Our target is the leucine-responsive regulatory protein of Actinomycetes, from a family of bacterial transcription regulators.

Here is its sequence, which may cover just one domain: MTDLPKDVRGLDHIDLELLSLLRADGRMPNNALAERVGIAPSTCLTRIRRLREIGAIRGFHADVDPSWIGRPIQAMIAVRIRSDARDGIGKFAESLAGIPAVRDVYFISGNYDFLLHVAAADVDDLRSVITERLSGTRLIAGTETYLIFEHRRGG

And here is our starting nanobody, numbered sequentially rather than by an antibody scheme: QVQLVESGGGLVQAGGSLRLSCAASGFTSKNYFMWWYRQAPGKEREWVAAINVGTGATWYADSVKGRFTISRDNAKNTVYLQMNSLKPEDTAVYYCNVLIPGKNGPPSSYWGQGTQVTVSA

Co-folded model of the target and the binder:
């Protein structure tokens, strides 16, 4: 590649390549990263620390299959908030993320306000998340549930 | 009133086959999911196979892929579970479940009484 990619929010092409490599393998050793992008290992460590400090790298986490921790049933739950909810949606989103079955919370546009990615032990557990943890808050006007039978990560 | 009746369980030698049936009645929705679950003694209930009766799409747990087949007879509101190459670890009570999507609320879930499958060594 003879042309450098354009900077994105102050990141140069080395930063972008480090992000790409770490996105594919978050446990790639620092020396291997440095070799792949053509910089000294100490420089590579400094760059990765900066990428974390500015929030370009949000963290390093295992990608765990929920079936191995007793939650093989997955669903996407669309949630609509009652019109009379007065508090900021951010506080409500934080409360949703605190529900143990909830893996991800998305604030969305359209007929619903949130999409929740949940993992549950079975279909009854899934129903109880909706009826006891969501509808019991009295902030929710309605839900719609989409079962997930297969999930493929892009990239 | 929703009713699910499982049948077809029994005792079979390892390597054998059984066909389970689940006859569903008492609801009018045409777009719902039928599931087979099983529960072995001392273990938690686990899903085995599922079918979207509207689209015909099917899914299987890894432990039964290639050995079990779920199918449906739309005219009879009945789903079947063909179980081949049975192993002793398939021994369990097999339950049928109907999951009907909710229109502005949680889905409805209904369970049958279960049918015993015993696979001897």
């Amino acid at each position: 590649m003879t042309d450098l990619p354009k900077d994105v929010r102050g990141l140069d092409h080395i930063d972008l390549e480090l992000l790409s490599l770490l996105r594919a393998d978050g446990r790639m050793p620092n020396n291997a990263l440095a070799e792949r992008v053509g910089i000294a290992p100490s420089t590579c460590l400094t760059r990765i620390r900066r990428l974390r400090e500015i929030g370009a790298i949000r963290g390093f986490h295992a990608d765990v299959d929920p079936s191995w921790i007793g939650r093989p049933i997955q669903a996407m739950i669309a949630v609509r908030i009652r019109s009379d909810a007065r508090d900021g949606i951010g506080k409500f989103a934080e409360s949703l993320a605190g529900i143990p079955a909830v893996r991800d919370v998305y604030f969305i546009s359209g007929n619903y306000d949130f999409l929740l990615h949940v993992a549950a032990a079975d279909v009854d557990d899934l129903r109880s998340v909706i009826t006891e943890r969501l509808s019991g808050t009295r902030l929710i006007a309605g839900t719609e549930t989409y079962l997930i039978f297969e999930h493929r990560r892009g990239g | 009133q929703v009713q699910l009746v499982e049948s077809g369980g029994g005792l079979v030698q390892a390597g054998g086959s059984l066909r389970l049936s689940c006859a569903a009645s008492g609801f009018t929705s045409k777009n719902y999911f039928m599931w087979w679950y099983r529960q072995a003694p001392g273990k938690e209930r686990e899903w085995v196979a599922a079918i979207n009766v509207g689209t015909g799409a099917t899914w299987y747990a890894d432990s039964v892929k290639g050995r079990f087949t779920i199918s449906r007879d739309n005219a009879k509101n009945t789903v079947y579970l063909q179980m081949n190459s049975l192993k002793p670890e398939d021994t369990a009570v097999y339950y049928c479940n109907v999951l009907i999507p909710g229109k502005n609320g949680p889905p409805s879930s209904y369970w049958g009484q279960g049918t015993q499958v015993t696979v001897s060594a």

The target site spans helix, strand and loop, mixing hydrophobic residues such as V123, L147 and F149 with charged ones such as D122, D124 and R127. Every structure here is predicted, and every effect reflects a model's assessment of the interface, with nothing measured. We compare each mutant with the baseline, the best design so far.

We begin with F33Y in the binder's CDR1 and S109N in CDR3. Predicted affinity is lower. The substitutions add a ring hydroxyl and an amide, but the model cannot reliably place either this mutant or the starting design, so contacts offer no explanation.

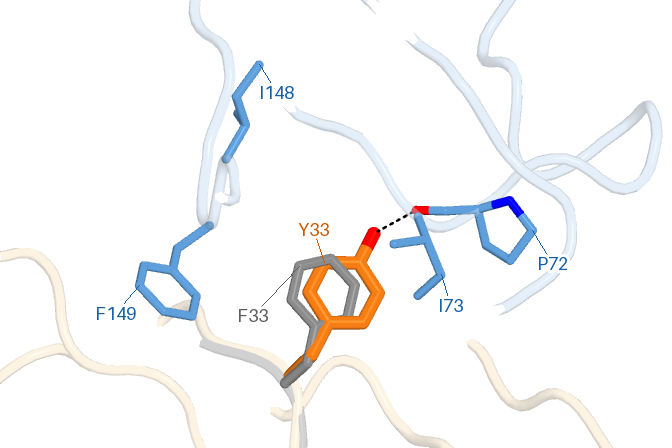
F33Y near target I73 and F149, with the old binder overlaid on the new pose, the old side chain gray, the new orange and the target blue. In every panel, a dashed line is a polar contact in that particular model; only those that persist from model to model count as bonds in the text.

Next, F33M with L99I is computed to be unfavorable. A ring becomes a flexible chain and a branch moves toward the backbone, with no dependable pose emerging.

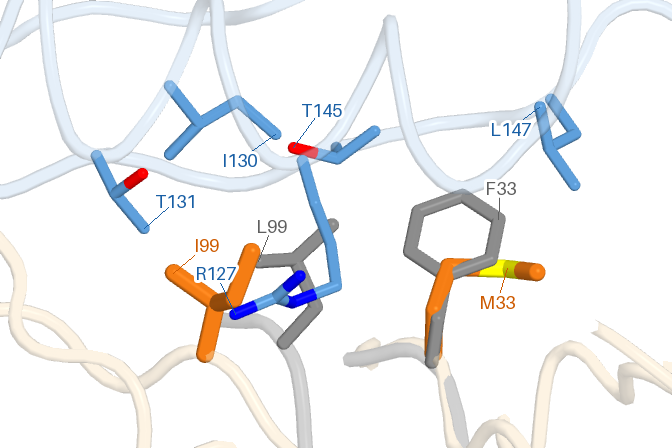
F33M and L99I near target R127, I130 and L147, with the old binder overlaid on the new pose.

W35Y with G105K is less likely to bind, by the model. Shrinking a CDR1 aromatic and adding positive charge to CDR3 leaves the docking uncertain.

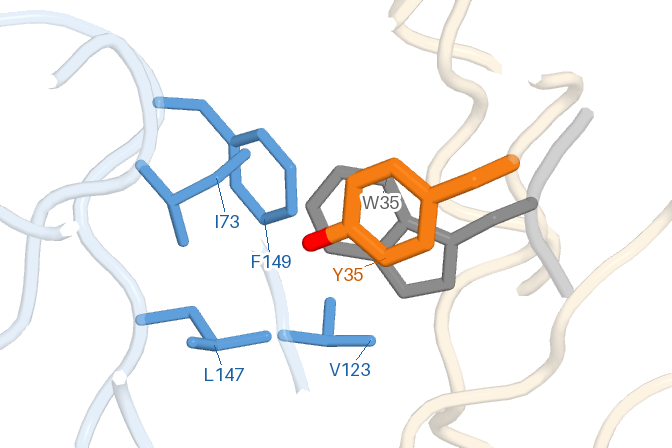
W35Y beside target I73, V123, L147 and F149.

What about P106L with S109E? The calculation disfavors it. CDR3 loses a backbone constraint and gains negative charge, and its placement remains unresolved.

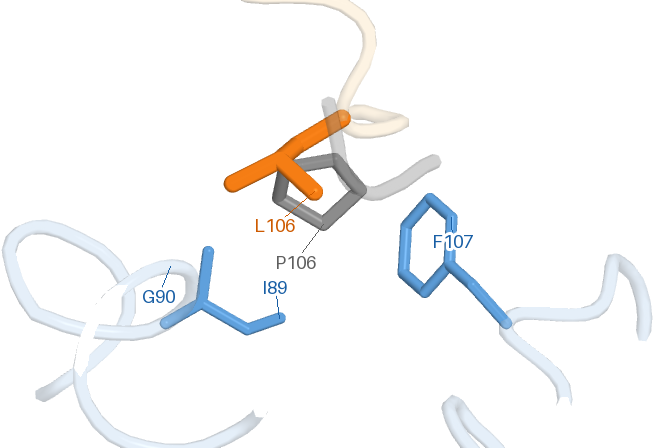
P106L near target I89, G90 and F107, with the old binder overlaid on the new pose.

W59F with G105E is predicted to be harmful. A smaller CDR2 ring and an acid in CDR3 yield no trustworthy contacts, so the starting design remains our baseline.

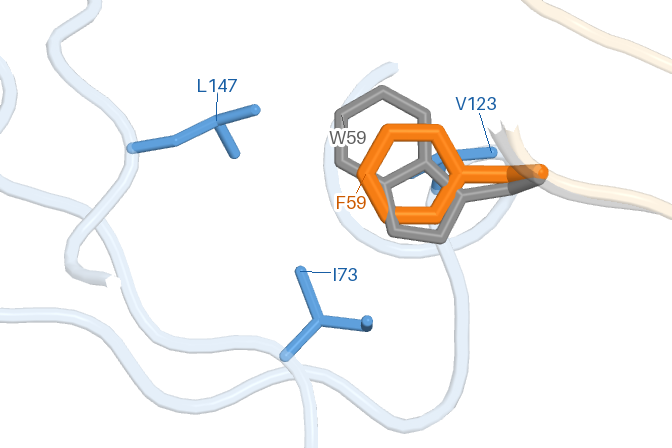
W59F near target I73, V123 and L147, with the old binder overlaid on the new pose.

Now take P101L with S109N. Predicted affinity is higher, and we have a pose to read. Binder L101 lies against target T145, while N109 rests on target V123 and hydrogen-bonds to D124. Removing proline may free the loop, and an amide suits a neighboring carboxylate. Since S109N also appears in a disfavored mutant, we credit the pair and carry both forward.

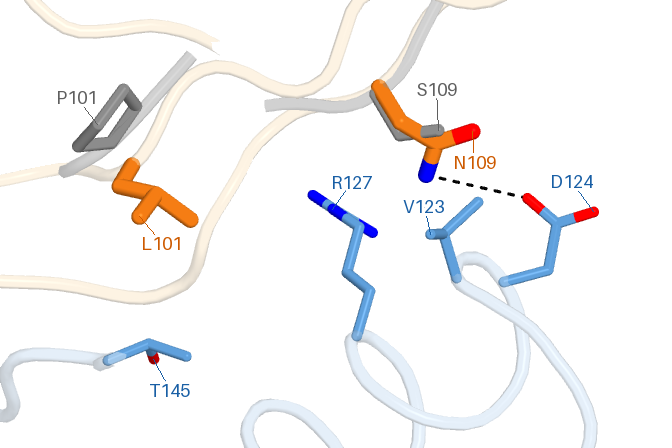
P101L and S109N beside target V123, D124, R127 and T145.

On that baseline, F33Y with L99M is computed to be favorable. Both positions keep their target partners: L147 and F149 for the ring, V123 and L147 for residue 99. Elsewhere, binder P106 meets target R127 and N109 hydrogen-bonds to the V123 backbone, while P107 leaves target I130. The benefit may come from CDR3 settling differently. We keep both substitutions.

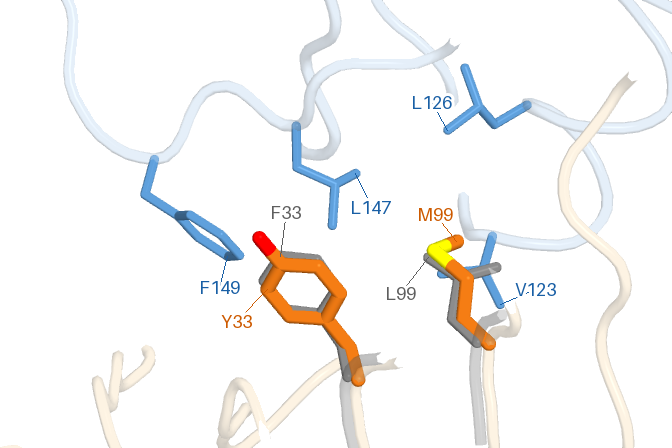
F33Y and L99M beside target V123, L126, L147 and F149.

With L101R and P106W, predicted affinity is far lower. In the baseline, L101 only grazes target T145, and P106 nestles against the target helix at R127, I130 and T131. The mutant has no reliable pose. Charge at 101 or bulk at 106 could be responsible.

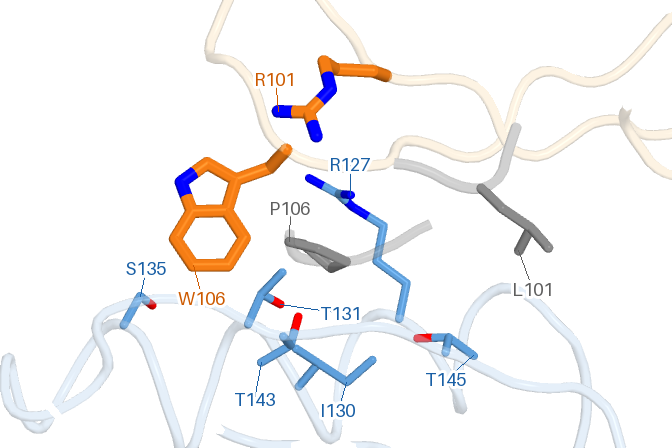
L101R and P106W overlaid on the baseline pose, near target R127, I130, T131 and T145.

Y32S with M99T is favored by the calculation. Residue 32 has no consistent target contact before or after. Threonine 99 just brushes target V123, where methionine pressed against both V123 and L147. Meanwhile, binder L101 gains target L147, P107 gains R127, and N109 picks up a hydrogen bond to D124. Perhaps smaller side chains let their neighbors fit more closely. This becomes the baseline.

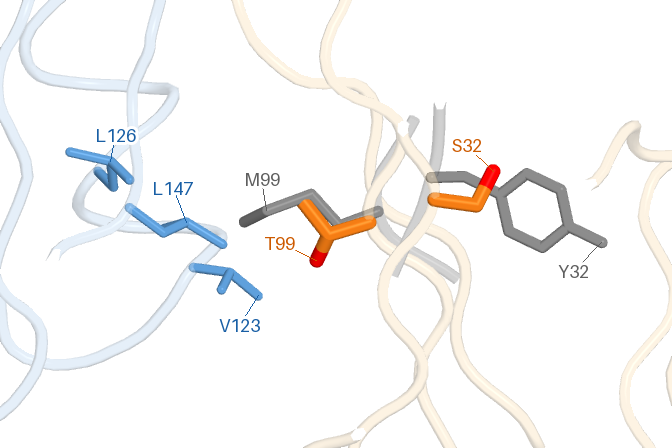
Y32S and M99T, shown with target V123, L126 and L147.

Y33V with P106W is predicted to be harmful. Valine retains target L147 and F149, and tryptophan keeps proline's helix contacts while reaching I77 and T143. Binder N104 even adds a backbone hydrogen bond to T143. But P107 trades target R127 for T145, and framework W47 and W111 lose target P72 and V123, respectively. Local gains may come at the cost of the wider fit.

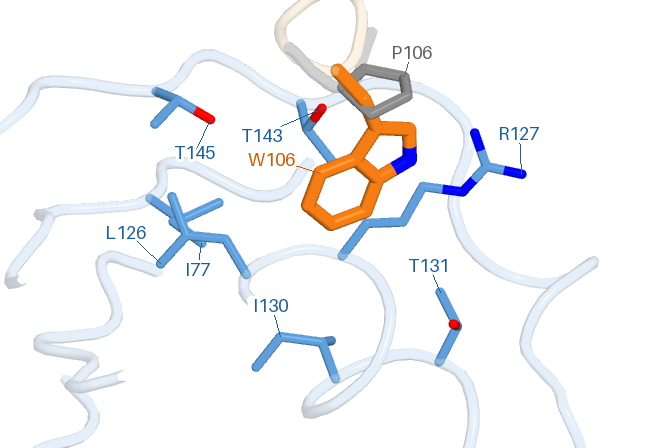
P106W beside target I77, R127, I130, T131 and T143.

For N104G with N109S, predicted affinity is lower. Residue 104 exchanges its hydrogen bond to target R80 for a backbone bond with T143. Serine 109 still touches target V123 and bonds to D124, but misses the V123 backbone. Although binder T99 and P107 gain packing on V123, Y37 loses its hold there, and R45 loses its salt bridge to target D122. The longer amides may help position the whole binder.

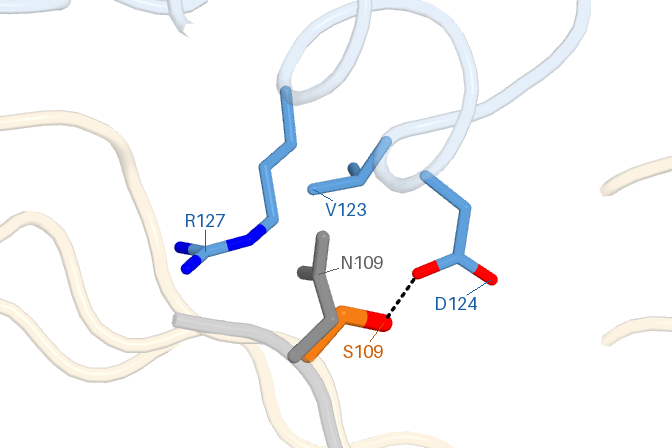
N109S beside target V123, D124 and R127.

Then L101F with N109L is computed to be unfavorable. Phenylalanine covers the same target residues as leucine, T145 and L147. Leucine 109 lies against target V123, D124 and R127, but both of asparagine's hydrogen bonds disappear. Covering polar groups without bonding to them is a plausible cost.

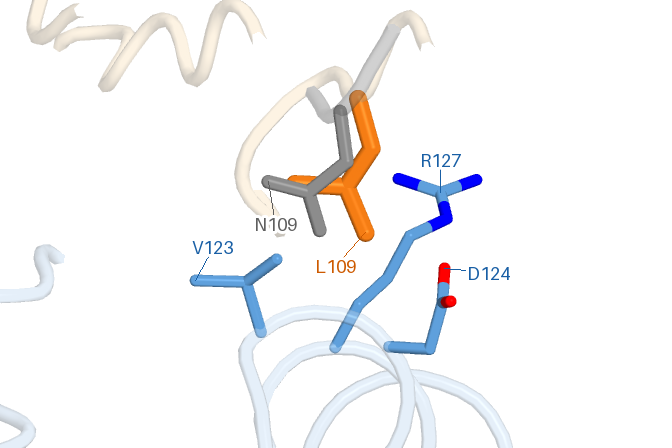
N109L beside target V123, D124 and R127.

L101D with G105A is less likely to bind, by the model. Alanine preserves glycine's backbone hydrogen bond with target T143, whereas aspartate loses L147 and scarcely reaches T145. Binder N104 gains a bond to target E144, and P107 moves from R127 to T145. A carboxylate probably suits this partly hydrophobic surface poorly, though its effect is not isolated.

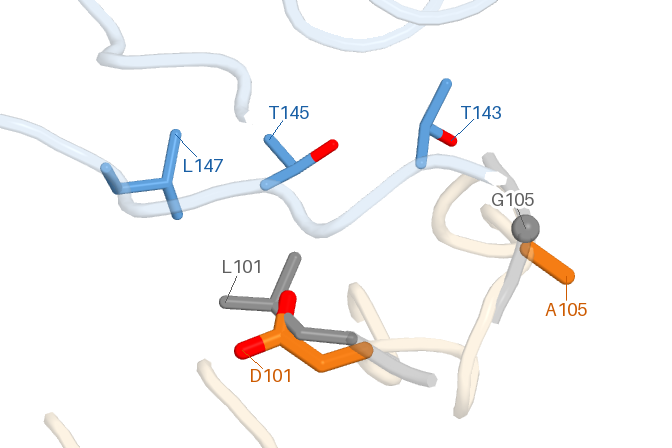
L101D and G105A beside target T143, T145 and L147.

Consider G105L with N109G, which the calculation strongly disfavors. Residue 105 loses its backbone bond with target T143, and residue 109 loses its bonds to V123 and D124, leaving only glancing contacts. Binder W35 and Y37 also lose contacts around target D122 and V123. A new backbone bond from N104 to T143 and extra packing by T99 and P107 apparently cannot compensate.

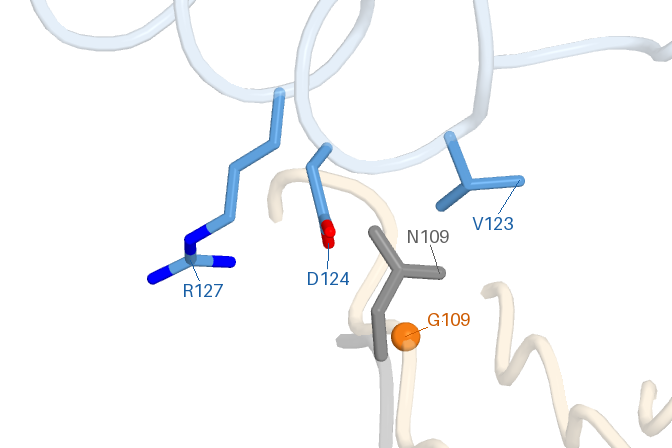
N109G beside target V123, D124 and R127.

L101G with S108P is predicted to be very harmful. Glycine removes the side chain lying on target T145 and L147, while proline constrains a position that only skims R127. Either could upset CDR3, and the model can no longer place the binder with confidence.

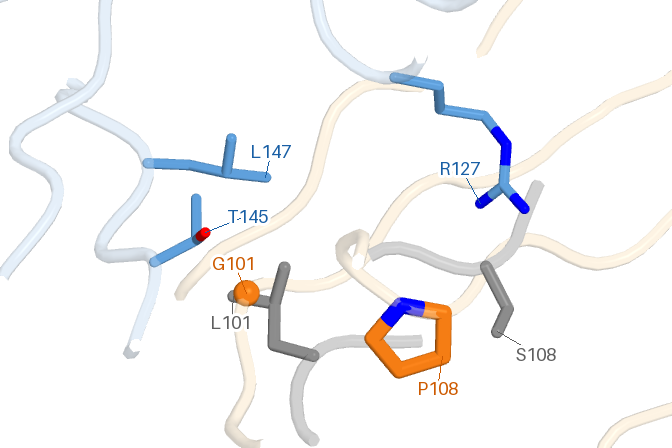
L101G and S108P overlaid on the baseline pose, near target R127, T145 and L147.

Our best design therefore carries Y32S, F33Y, L99T, P101L and S109N. Its predicted affinity is far higher than the starting design's, though the model is only moderately confident in the interface.

Here is its sequence: QVQLVESGGGLVQAGGSLRLSCAASGFTSKNSYMWWYRQAPGKEREWVAAINVGTGATWYADSVKGRFTISRDNAKNTVYLQMNSLKPEDTAVYYCNVTILGKNGPPSNYWGQGTQVTVSA

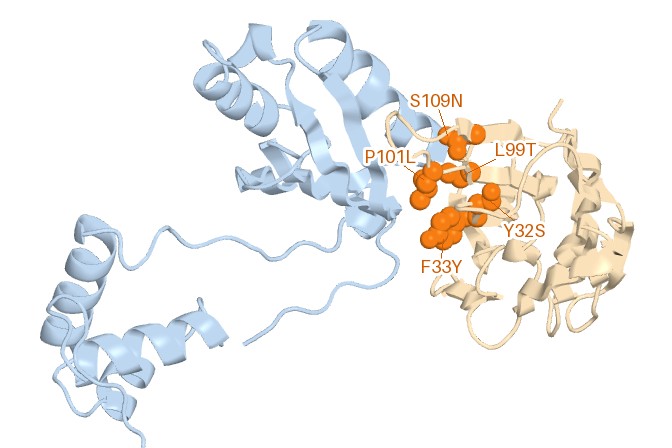
The final complex, with the target pale blue, the binder pale orange and the side chains that differ from the start as orange spheres.

So what does this target want? The predictions favor an aromatic binder face, with Y33, W35, W47 and W59 covering the patch formed by target P72, I73, V123, L147 and F149. Beside it, binder R45 pairs with the target's acidic D122 and D124, while Y37 and W111 supply hydrogen bonds.

In CDR3, they favor hydrophobic leucine at 101 against target T145 and L147, and asparagine at 109 bonding to both D124 and the V123 backbone. Between them, N104 reaches target R80, a small residue at 105 pairs its backbone with T143, and P106 and P107 rest on the helix. Smaller side chains suffice at 32 and 99.

Because the substitutions come in pairs, the warnings are inferences: avoid charge or glycine at 101, bulk at 105 or 106, and replacements at 109 that give up its hydrogen bonds.